Mutations in a nanobody directed at ATP synthase subunit C

The target was A-type ATP synthase subunit C (atpC) from Archaeoglobus fulgidus.

Target sequence: MITMIYKGNRAAWAYIVARTKVMKSRLLKPEDFRKLLNMEFDEIVRYIGETEYKKEIDELGYKFTGPRLLDHALYANLARTYRKLIEVSFGASKFLIMKYLEKWDVWNIINIIRGKMANVQPEVVDDILVPAGERDMDFWKTLLVKDIEEIVKSFEGTPYYEPLSKIGSEDMSKIEDGLYKVYYRELLKLNPSDFAMKLFLDFIKMEIDIRNVKTLLRLKAEDATPDEIMECTIPGGYELTEEELRKLAAMPIDEMIKALEGYWFWNDVQIEGKEVAAVEIEFDKVWIKTISKRASNYPLSILPVLQYIVLKKVEVDNLRVLGWGKYYGLPSEEIERQMVIL

Starting nanobody, numbered sequentially: QVQLQESGGGLVQAGGSLRLSCTTSGFTFSSYAFSWFRQAPGEEREFVGAISRSGGSTYYADSVKGRFTISRDNAKNTFYLQMNSLKTEDTAVYYCAAKYTWGYKLSPFEYDYWGQGTQVTVSS

This is the structural model for those sequences.
Amino acid sequence: MITMIYKGNRAAWAYIVARTKVMKSRLLKPEDFRKLLNMEFDEIVRYIGETEYKKEIDELGYKFTGPRLLDHALYANLARTYRKLIEVSFGASKFLIMKYLEKWDVWNIINIIRGKMANVQPEVVDDILVPAGERDMDFWKTLLVKDIEEIVKSFEGTPYYEPLSKIGSEDMSKIEDGLYKVYYRELLKLNPSDFAMKLFLDFIKMEIDIRNVKTLLRLKAEDATPDEIMECTIPGGYELTEEELRKLAAMPIDEMIKALEGYWFWNDVQIEGKEVAAVEIEFDKVWIKTISKRASNYPLSILPVLQYIVLKKVEVDNLRVLGWGKYYGLPSEEIERQMVIL
Amino acid sequence: QVQLQESGGGLVQAGGSLRLSCTTSGFTFSSYAFSWFRQAPGEEREFVGAISRSGGSTYYADSVKGRFTISRDNAKNTFYLQMNSLKTEDTAVYYCAAKYTWGYKLSPFEYDYWGQGTQVTVSS
């Protein structure tokens, strides 16, 4: 019964929130990243080998070196962390965590296909797979050796088949958009039958808004038509409804930017003298600040768990940018510019 | 259809020069950042250099700094790699790659589109 699946009270959430607080305490802090920015690549690997990533660095260090060691360790740790959250959860929390983490199936599909298209060796694609959903690592490794047509057939009978069937006739960016549209559409079918589900769905809708404002700004900068913009956006936003997006897409870019100032994601963003293309990181920062504030307001709910899931991914992304940048000798200021540090 | 095609590869003696071209079609060239990658036999594909979508920022791997120069010509939809003072360790298949972004990306998994590659062989 839906009520039984989604039903939760403050006492029922206390356990998973307590477990999540312990995991969150092991996240790297801004001062850790400032130290890392001053290190060389090998120093960075040793530093993170004394953190939450120790297990993966130790296990993989005998087989891999360089950025592959880092990528594989970071994504393996991400997968282990997400599976641990599922393992220690139950009832409504487990259901929502598993539904949210299904986005990693989309991640795995996209990267396997991009690897095939770029003629990347399967063992290199393996470095970045995240088996965080119901499909295990053995499933994903099987796909690594299939051709694209066989991969598409593996998703027959799922909602993901429809966008995948268009490979070859559509640009890969449109295939990716289609996969995420399916993911979010299936999530939005969940009924807001109680307060716990409403908090989850509002979070999803706000995440859609962040994705859509980035898409809107990018495509306006490319002079895309309103119809082309709407094709690339995800329905079901919190304030950026389809009606609102169509109105914005029809505006000249300067008028559109002024109109955007009225939305929830703009309250903490100041775009003084900045290029439109430079604001993507600022929206990521706004998202993190927003989910952190909402989690603080509803501390015995799914929100602290979702906050942690997002923060862990941001940490992995920051470490990847840092590691690859240092390995290839890029200036620290260029590396830092691509990181999300609050 | 989006296409990237490398050209200009070949055999050259150490100390020599080559200029690679990456000609593109099927997208708005000026909206993309571009990178060169290379892959020697039995080795991982590695970053060589990148140029931002505006052309205002270029970045190079330490192994090629001062020897290689990246440029783009938006009017010709073409992206270039000028390679000078070539060494035998520069021998590889060179790939161009494109990504919609306001920055640059160093991992090959970040790139949306790829060329088929052109062989560069540097003899001693």
């Amino acid at each position: 019964m839906i009520t039984m699946i989604y039903k939760g009270n403050r006492a029922a959430w206390a356990y998973i929130v307590a477990r999540t607080k312990v995991m969150k305490s092991r996240l790297l802090k801004p001062e850790d990243f400032r130290k890392l920015l001053n290190m060389e690549f090998d120093e960075i690997v040793r530093y993170i080998g004394e953190t939450e990533y120790k297990k993966e660095i130790d296990e993989l260090g005998y087989k891999f070196t360089g950025p592959r060691l880092l990528d594989h360790a970071l994504y393996a740790n991400l997968a282990r962390t997400y599976r641990k959250l599922i393992e220690v959860s139950f009832g409504a929390s487990k259901f929502l965590i598993m539904k949210y983490l299904e986005k990693w199936d989309v991640w795995n599909i996209i990267n396997i296909i991009r690897g095939k298209m770029a003629n990347v060796q399967p063992e290199v694609v393996d470095d970045i797979l995240v088996p965080a959903g119901e499909r295990d690592m053995d499933f994903w490794k099987t796909l690594l050796v299939k051709d694209i047509e066989e991969i598409v057939k593996s998703f027959e009978g799922t909602p993901y088949y429809e966008p995948l069937s268009k490979i070859g006739s559509e640009d890969m960016s449109k295939i990716e958009d289609g996969l995420y549209k399916v993911y979010y559409r299936e999530l939005l079918k969940l009924n807001p039958s109680d307060f716990a589900m409403k908090l989850f769905l509002d979070f999803i809708k706000m995440e859609i808004d962040i994705r859509n404002v980035k898409t809107l700004l990018r495509l306006k900068a490319e002079d895309a038509t309103p119809d082309e913009i709407m094709e690339c956006t995800i329905p079901g936003g919190y304030e950026l409804t389809e009606e609102e997006l169509r109105k914005l897409a029809a505006m000249p870019i300067d008028e559109m930017i002024k109109a955007l100032e009225g939305y929830w994601f703009w309250n903490d963003v100041q775009i003084e003298g900045k290029e439109v293309a430079a604001v993507e990181i600022e929206f990521d920062k706004v998202w993190i600040k927003t989910i952190s504030k909402r989690a603080s307001n509803y501390p015995l709910s799914i929100l602290p768990v979702l906050q942690y899931i997002v923060l862990k991914k941001v940490e992995v992304d920051n470490l990847r940018v840092l590691g690859w940048g240092k390995y290839y000798g890029l200036p620290s200021e260029e590396i830092e510019r691509q990181m999300v540090i609050l | 259809q989006v296409q990237l095609q490398e050209s200009g590869g070949g055999l050259v003696q150490a100390g020599g020069s080559l200029r690679l071209s990456c000609t593109t079609s099927g997208f708005t060239f000026s909206s993309y950042a571009f990178s060169w990658f290379r892959q020697a036999p039995g080795e991982e594909r590695e970053f060589v250099g990148a140029i931002s979508r505006s052309g205002g920022s270029t970045y190079y791997a330490d192994s090629v700094k001062g020897r290689f120069t990246i440029s783009r010509d938006n009017a010709k939809n073409t992206f270039y790699l000028q390679m000078n003072s070539l060494k035998t360790e520069d021998t590889a298949v060179y790939y161009c790659a494109a990504k919609y972004t306001w920055g640059y990306k160093l991992s090959p998994f970040e790139y949306d589109y790829w060329g088929q590659g052109t062989q560069v062989t540097v003899s001693s």

All structures and binding outcomes here are predictions, with no measurements behind them.

(1) The first variant carried W102->Y, G103->R, Y104->W, K105->Y and F109->T in CDR3; the starting nanobody had no reliable placement on the target. With these mutations, predicted affinity rose sharply, and the variant became the parent. Y102 packed against target A277, R103 formed a salt bridge with target D284, and T109 contacted target R114 and I128. These contacts may have anchored the loop, although no mutation was isolated.

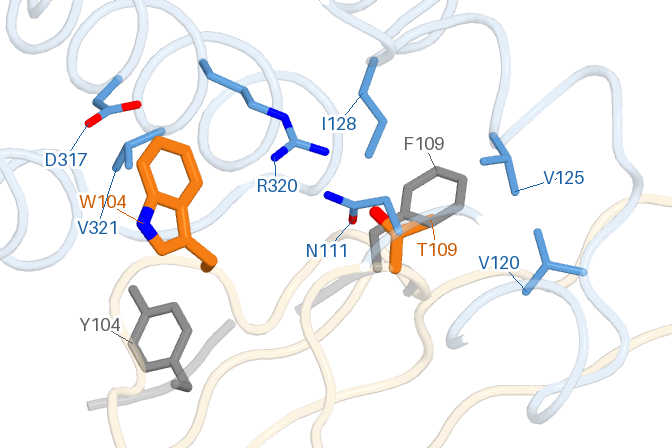
F109->T and Y104->W near target I128, R320 and V321, with old side chains gray, new ones orange and target residues blue. Throughout, dashed lines are the polar contacts of just the one model drawn; the discussion ignores those that don't recur across predictions.

(2) L106->T replaced a CDR3 leucine that rested against target W324. Binding dropped steeply, per the model, and the parent was kept. No dependable pose remained, suggesting that this loop needed nonpolar contact with the tryptophan.

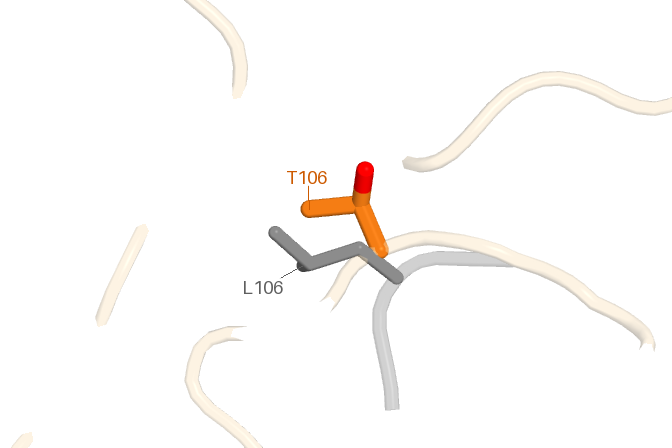
L106->T, with the parent superimposed on the variant's pose.

(3) S57->R changed a CDR2 serine that grazed target R337, and Y105->L a tyrosine without stable contacts. The binder was expected to bind about as tightly, and neither mutation was retained. In a shifted pose, L105 met target V321, while R57 formed salt bridges with target E275 and E334. Repulsion from target R337 may have offset these gains.

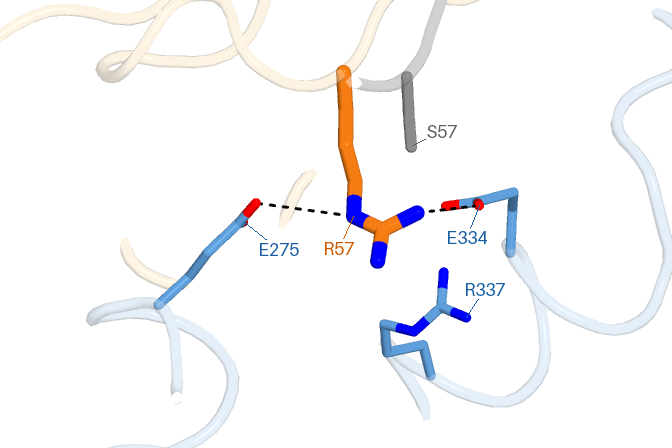
S57->R beside target E275, E334 and R337.

(4) R53->M altered a CDR2 residue that brushed target E275 and A277, while E110->D shortened a CDR3 side chain paired with target R320. Together they were predicted to make binding more potent, giving a new parent. M53 packed against target V276 and D110 kept the salt bridge, so nonpolar contact or better charge placement could have helped.

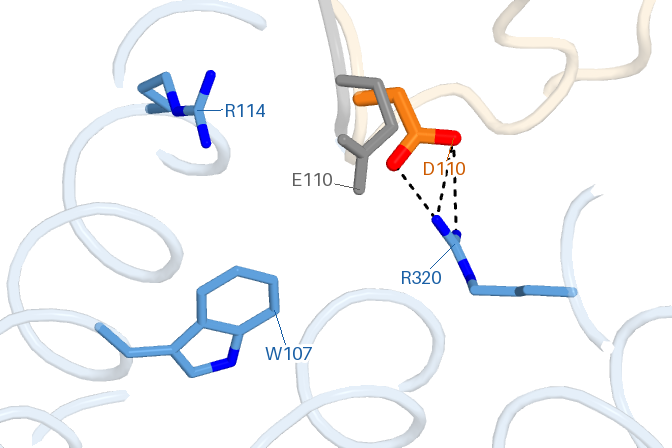
E110->D among target W107, R114 and R320.

(5) M53->H, Y105->L and D110->E replaced residues touching, respectively, target V276, nothing consistently, and target R320. In silico, affinity declined relative to the parent, which was kept. H53 hydrogen-bonded to target E275, L105 contacted target R320 and V321, and E110 preserved the salt bridge. Hydrogen bonds lost by binder F47, S54 and W104 may have outweighed these contacts.

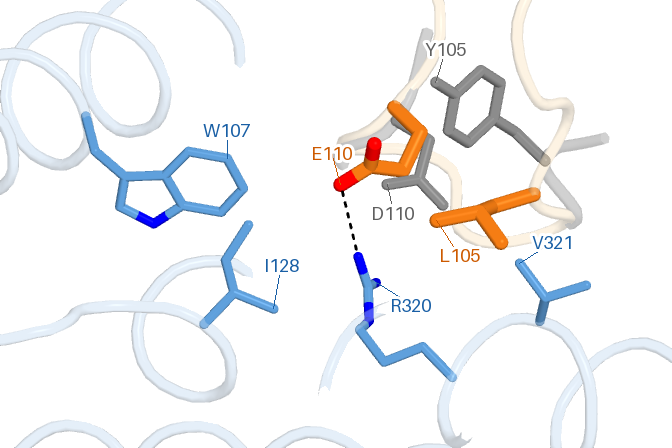
Y105->L and D110->E with target W107, I128, R320 and V321.

(6) Y105->L alone replaced the tyrosine, which had no steady partner. Predicted affinity fell, and the mutation was discarded. Leucine reached target R320 and V321, but the pose moved and binder F47, S54 and Y59 lost contacts, plausibly costing more than the new packing supplied.

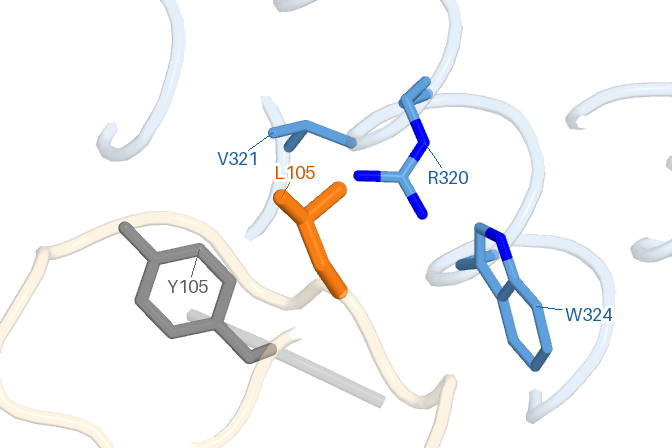
Y105->L near target R320, V321 and W324.

(7) Y105->L was tried with T109->V, replacing the unengaged tyrosine and a threonine lying against target V124 and I128. Modelled binding held steady, and the parent stayed. L105 packed as before, while V109 added target V125. Comparison with variant 6 suggested that valine suited this hydrophobic patch and compensated for the leucine.

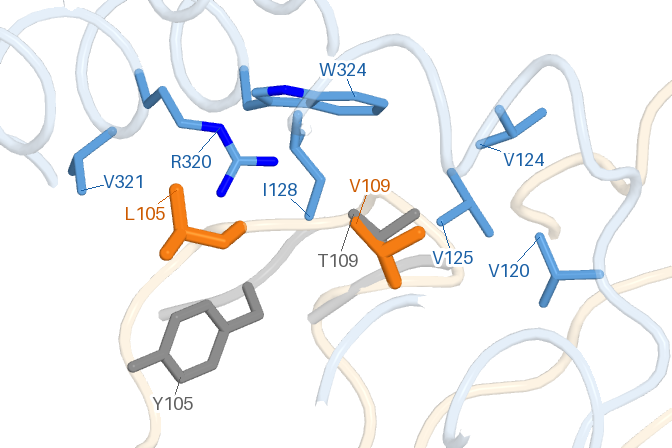
T109->V and Y105->L with target V124, V125, I128, R320 and V321.

(8) S57->R and T109->V replaced a serine skimming target E334 and the threonine on target V124 and I128. With both, the binder was expected to bind more tightly, and it became the parent. V109 again added target V125, whereas R57 only grazed target E334. The pose shifted, bringing binder W104 against target W324. Better nonpolar packing was a plausible cause, although the mutations were not separated.

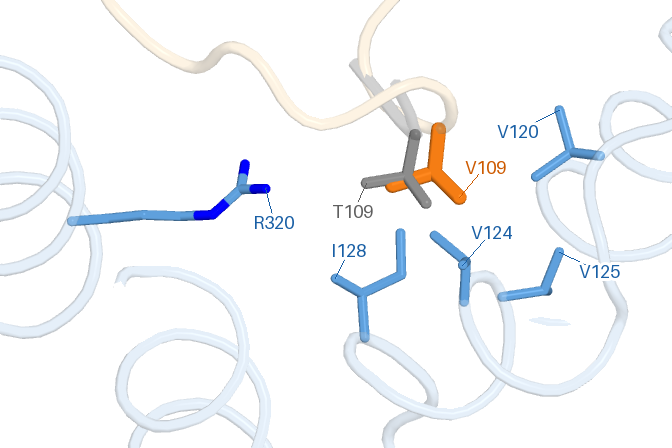
T109->V among target V120, V124, V125 and I128.

(9) D110->E lengthened the acidic partner of target R320. The model indicated less potent binding, so aspartate was retained. The salt bridge survived, but binder E44 lost its pairing with target R68, and binder W104 left target W324. The extra methylene may have displaced the binder.

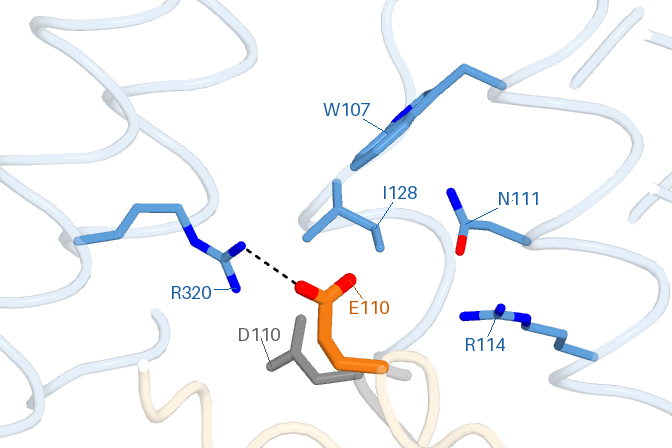
D110->E near target R114, I128 and R320.

(10) S30->K and S31->T changed CDR1 serines that lacked persistent contacts. In silico, affinity was on par with the parent, which remained in place. K30 formed a salt bridge with target D223, and T31 contacted target A221 and E222. Packing lost by binder Y102 and W104 possibly cancelled the benefit.

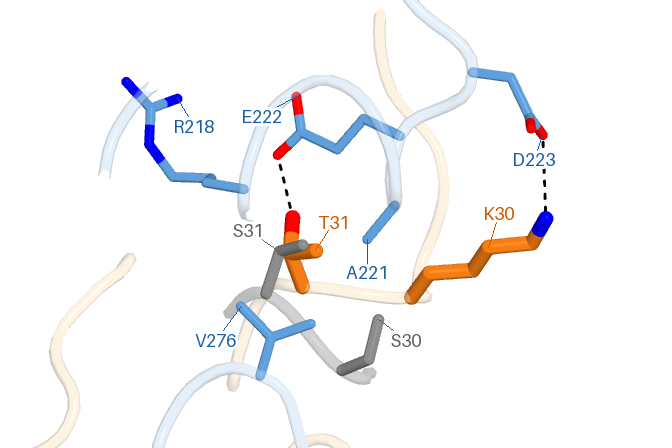
S31->T and S30->K beside target A221, E222 and D223.

(11) S31->T, L106->T and D110->E replaced a free serine, the leucine on target W324 and Y328, and the partner of target R320. Predicted affinity fell sharply, and the variant was dropped. It could not be placed reliably, echoing variant 2 and pointing tentatively to the lost leucine, although D110->E had also been unfavorable alone.

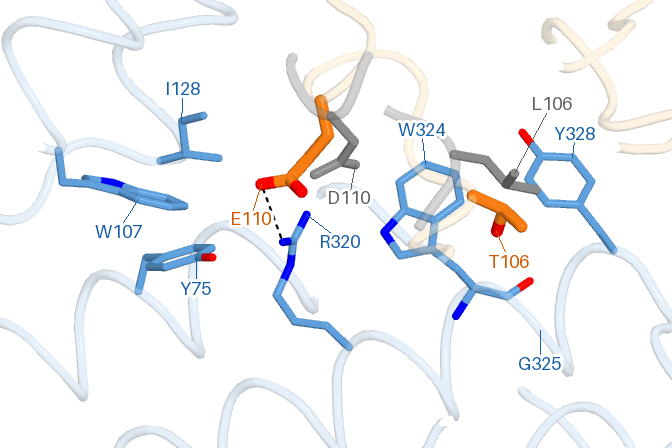
L106->T and D110->E with target R320, W324 and Y328.

(12) F27->R, F29->L and S31->T were tried in CDR1; of the old residues, only F27 reached the target, lightly, at its E222. Binding rose slightly, per the model, and all three were carried forward. R27 formed a salt bridge and T31 a hydrogen bond with target E222, while L29 made no lasting contact. Complementing that carboxylate may explain the small gain.

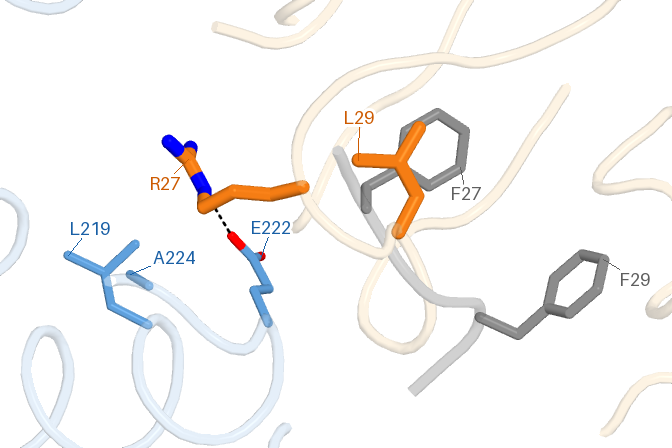
F27->R and F29->L near target L219, E222 and A224, with the parent superimposed on the new pose.

(13) This variant combined M53->S, T101->V, Y105->F, L106->V and D110->E. Previously, M53 had grazed target E275, T101 had been unengaged, Y105 had contacted target D317, R320 and V321, L106 had rested on target W324 and Y328, and D110 had paired with target R320. The combination was expected to bind more tightly and became the parent. F105 nestled among target V321, W324, G325, Y328, L330 and Q338. V101 and V106 made backbone hydrogen bonds to target Q338 and Y328, respectively; E110 kept the salt bridge, and S53 had no steady partner. Losing the hydroxyl may have let the ring at 105 enter a largely nonpolar site, but its contribution was not isolated.

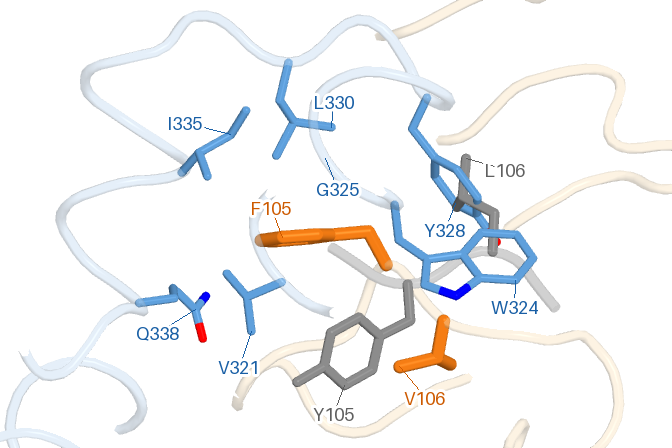
Y105->F and L106->V among target V321, W324, Y328 and L330.

(14) S52->T changed a CDR2 serine without stable contacts, and V106->T the valine whose backbone bonded to target Y328. The pair was predicted to make binding far less potent and was rejected. T52 brushed target E334, while T106 lost the backbone bond and lay against target R320. Binder T31 and R45 also lost contacts, suggesting a wider rearrangement.

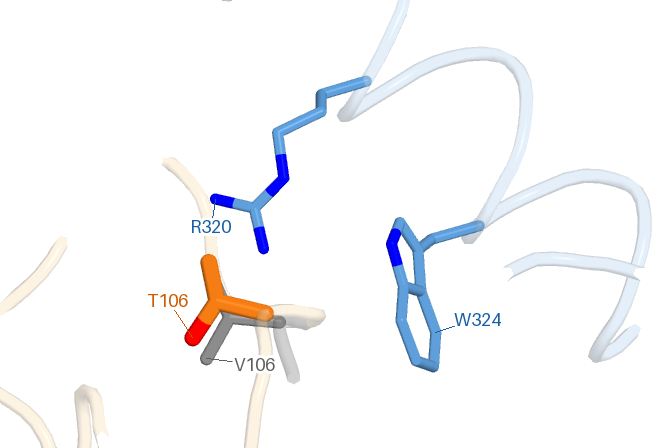
V106->T beside target R320 and W324.

(15) Y100->D removed a CDR3 ring that packed against target R218, V276 and E280 and hydrogen-bonded to the last. In silico, affinity declined, and the parent was kept. D100 lost those interactions and sat near target E280, probably adding charge repulsion.

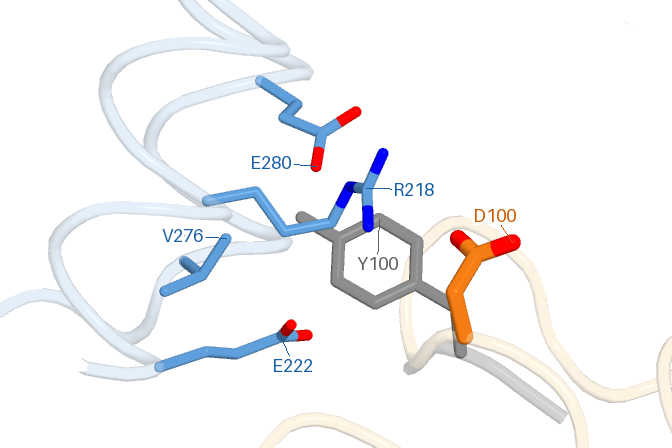
Y100->D near target R218, V276 and E280.

(16) V101->T and V106->T replaced valines contacting target A277 and Q338, and target Y328, respectively. Predicted affinity held steady, leaving the parent unchanged. Both threonines preserved those contacts, and T106 added a hydrogen bond to target R320. Threonine at 106 thus appeared tolerable here, implicating S52->T or its particular combination in variant 14.

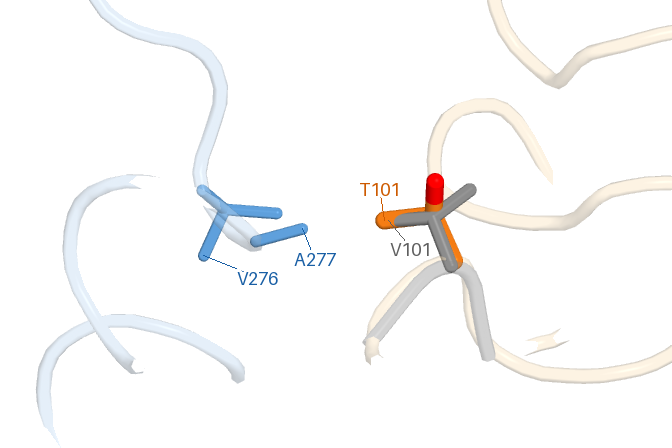
V101->T beside target V276 and A277.

(17) F105->L, V106->T and V109->I were tried together, altering the ring beside target W324 and Y328, the backbone partner of target Y328, and the valine on target N111, V124, V125 and I128. Modelled binding dropped slightly, and the parent stood. L105 lost contact with both aromatic residues, T106 kept the backbone bond, and I109 touched target V120, V125 and I128. Reduced aromatic packing was one possible cause.

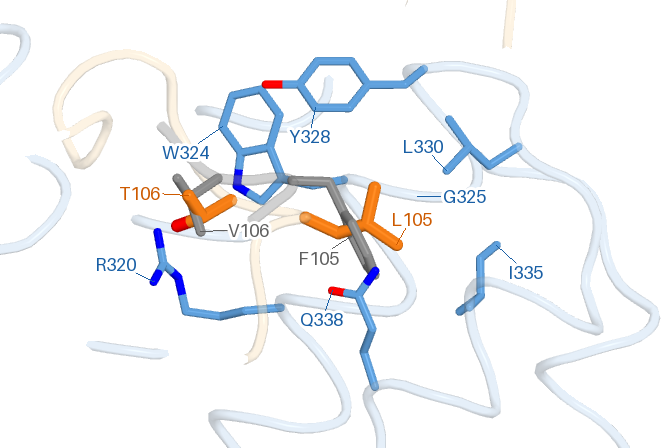
F105->L and V106->T among target W324, Y328, L330 and I335.

(18) Y100->K replaced the tyrosine on target R218, V276 and E280. With lysine, the binder was expected to bind about as tightly, and the mutation was not adopted. K100 packed against target R218 despite their like charges. The contacts did not fully explain this tolerance, though a long side chain may preserve packing that aspartate cannot.

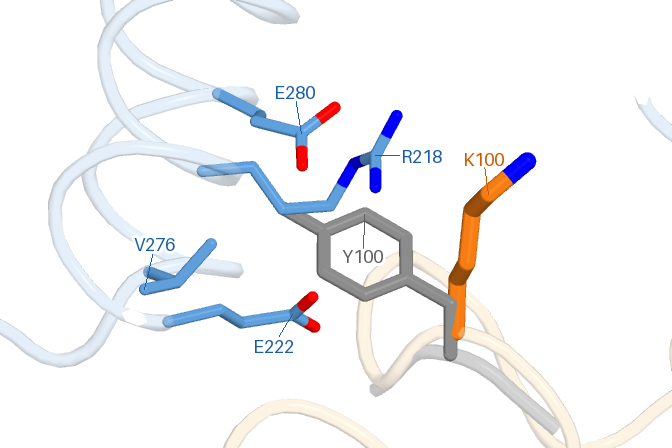
Y100->K near target R218, V276 and E280.

The best design was variant 13, which accumulated the changes from variants 1, 4, 8, 12 and 13. It had a confidently modelled interface and was predicted to bind far better than the starting nanobody.

Final sequence: QVQLQESGGGLVQAGGSLRLSCTTSGRTLSTYAFSWFRQAPGEEREFVGAISSSGGRTYYADSVKGRFTISRDNAKNTFYLQMNSLKTEDTAVYYCAAKYVYRWFVSPVEYDYWGQGTQVTVSS

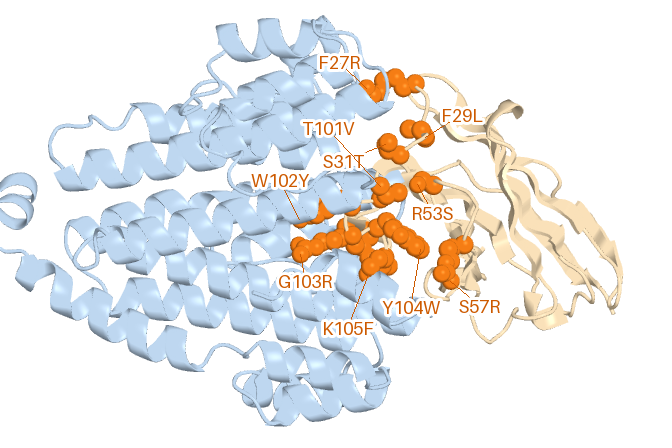
The final complex, with the target pale blue, the binder pale orange and side chains differing from the start as orange spheres.

Overall, the predictions favored an interface carried by CDR3. Its nonpolar contacts included F105 in the site around target W324 and Y328, and V109 on target V124, V125 and I128. Around these, binder Y100 and Y102 hydrogen-bonded to target E280 and D284, R103 paired with target D317, and an acidic residue at 110 paired with target R320. Aspartate was preferred there in the only isolated comparison, although the best design carried glutamate. Outside CDR3, binder R27 and T31 complemented target E222, and R57 paired with target E334.

The predictions disfavored aspartate at binder position 100, leucine alone in place of Y105, threonine in place of L106, and S52->T combined with V106->T. Threonine at 106 was tolerated only where its backbone bond to target Y328 persisted. New local contacts often brought no predicted gain when others were lost elsewhere.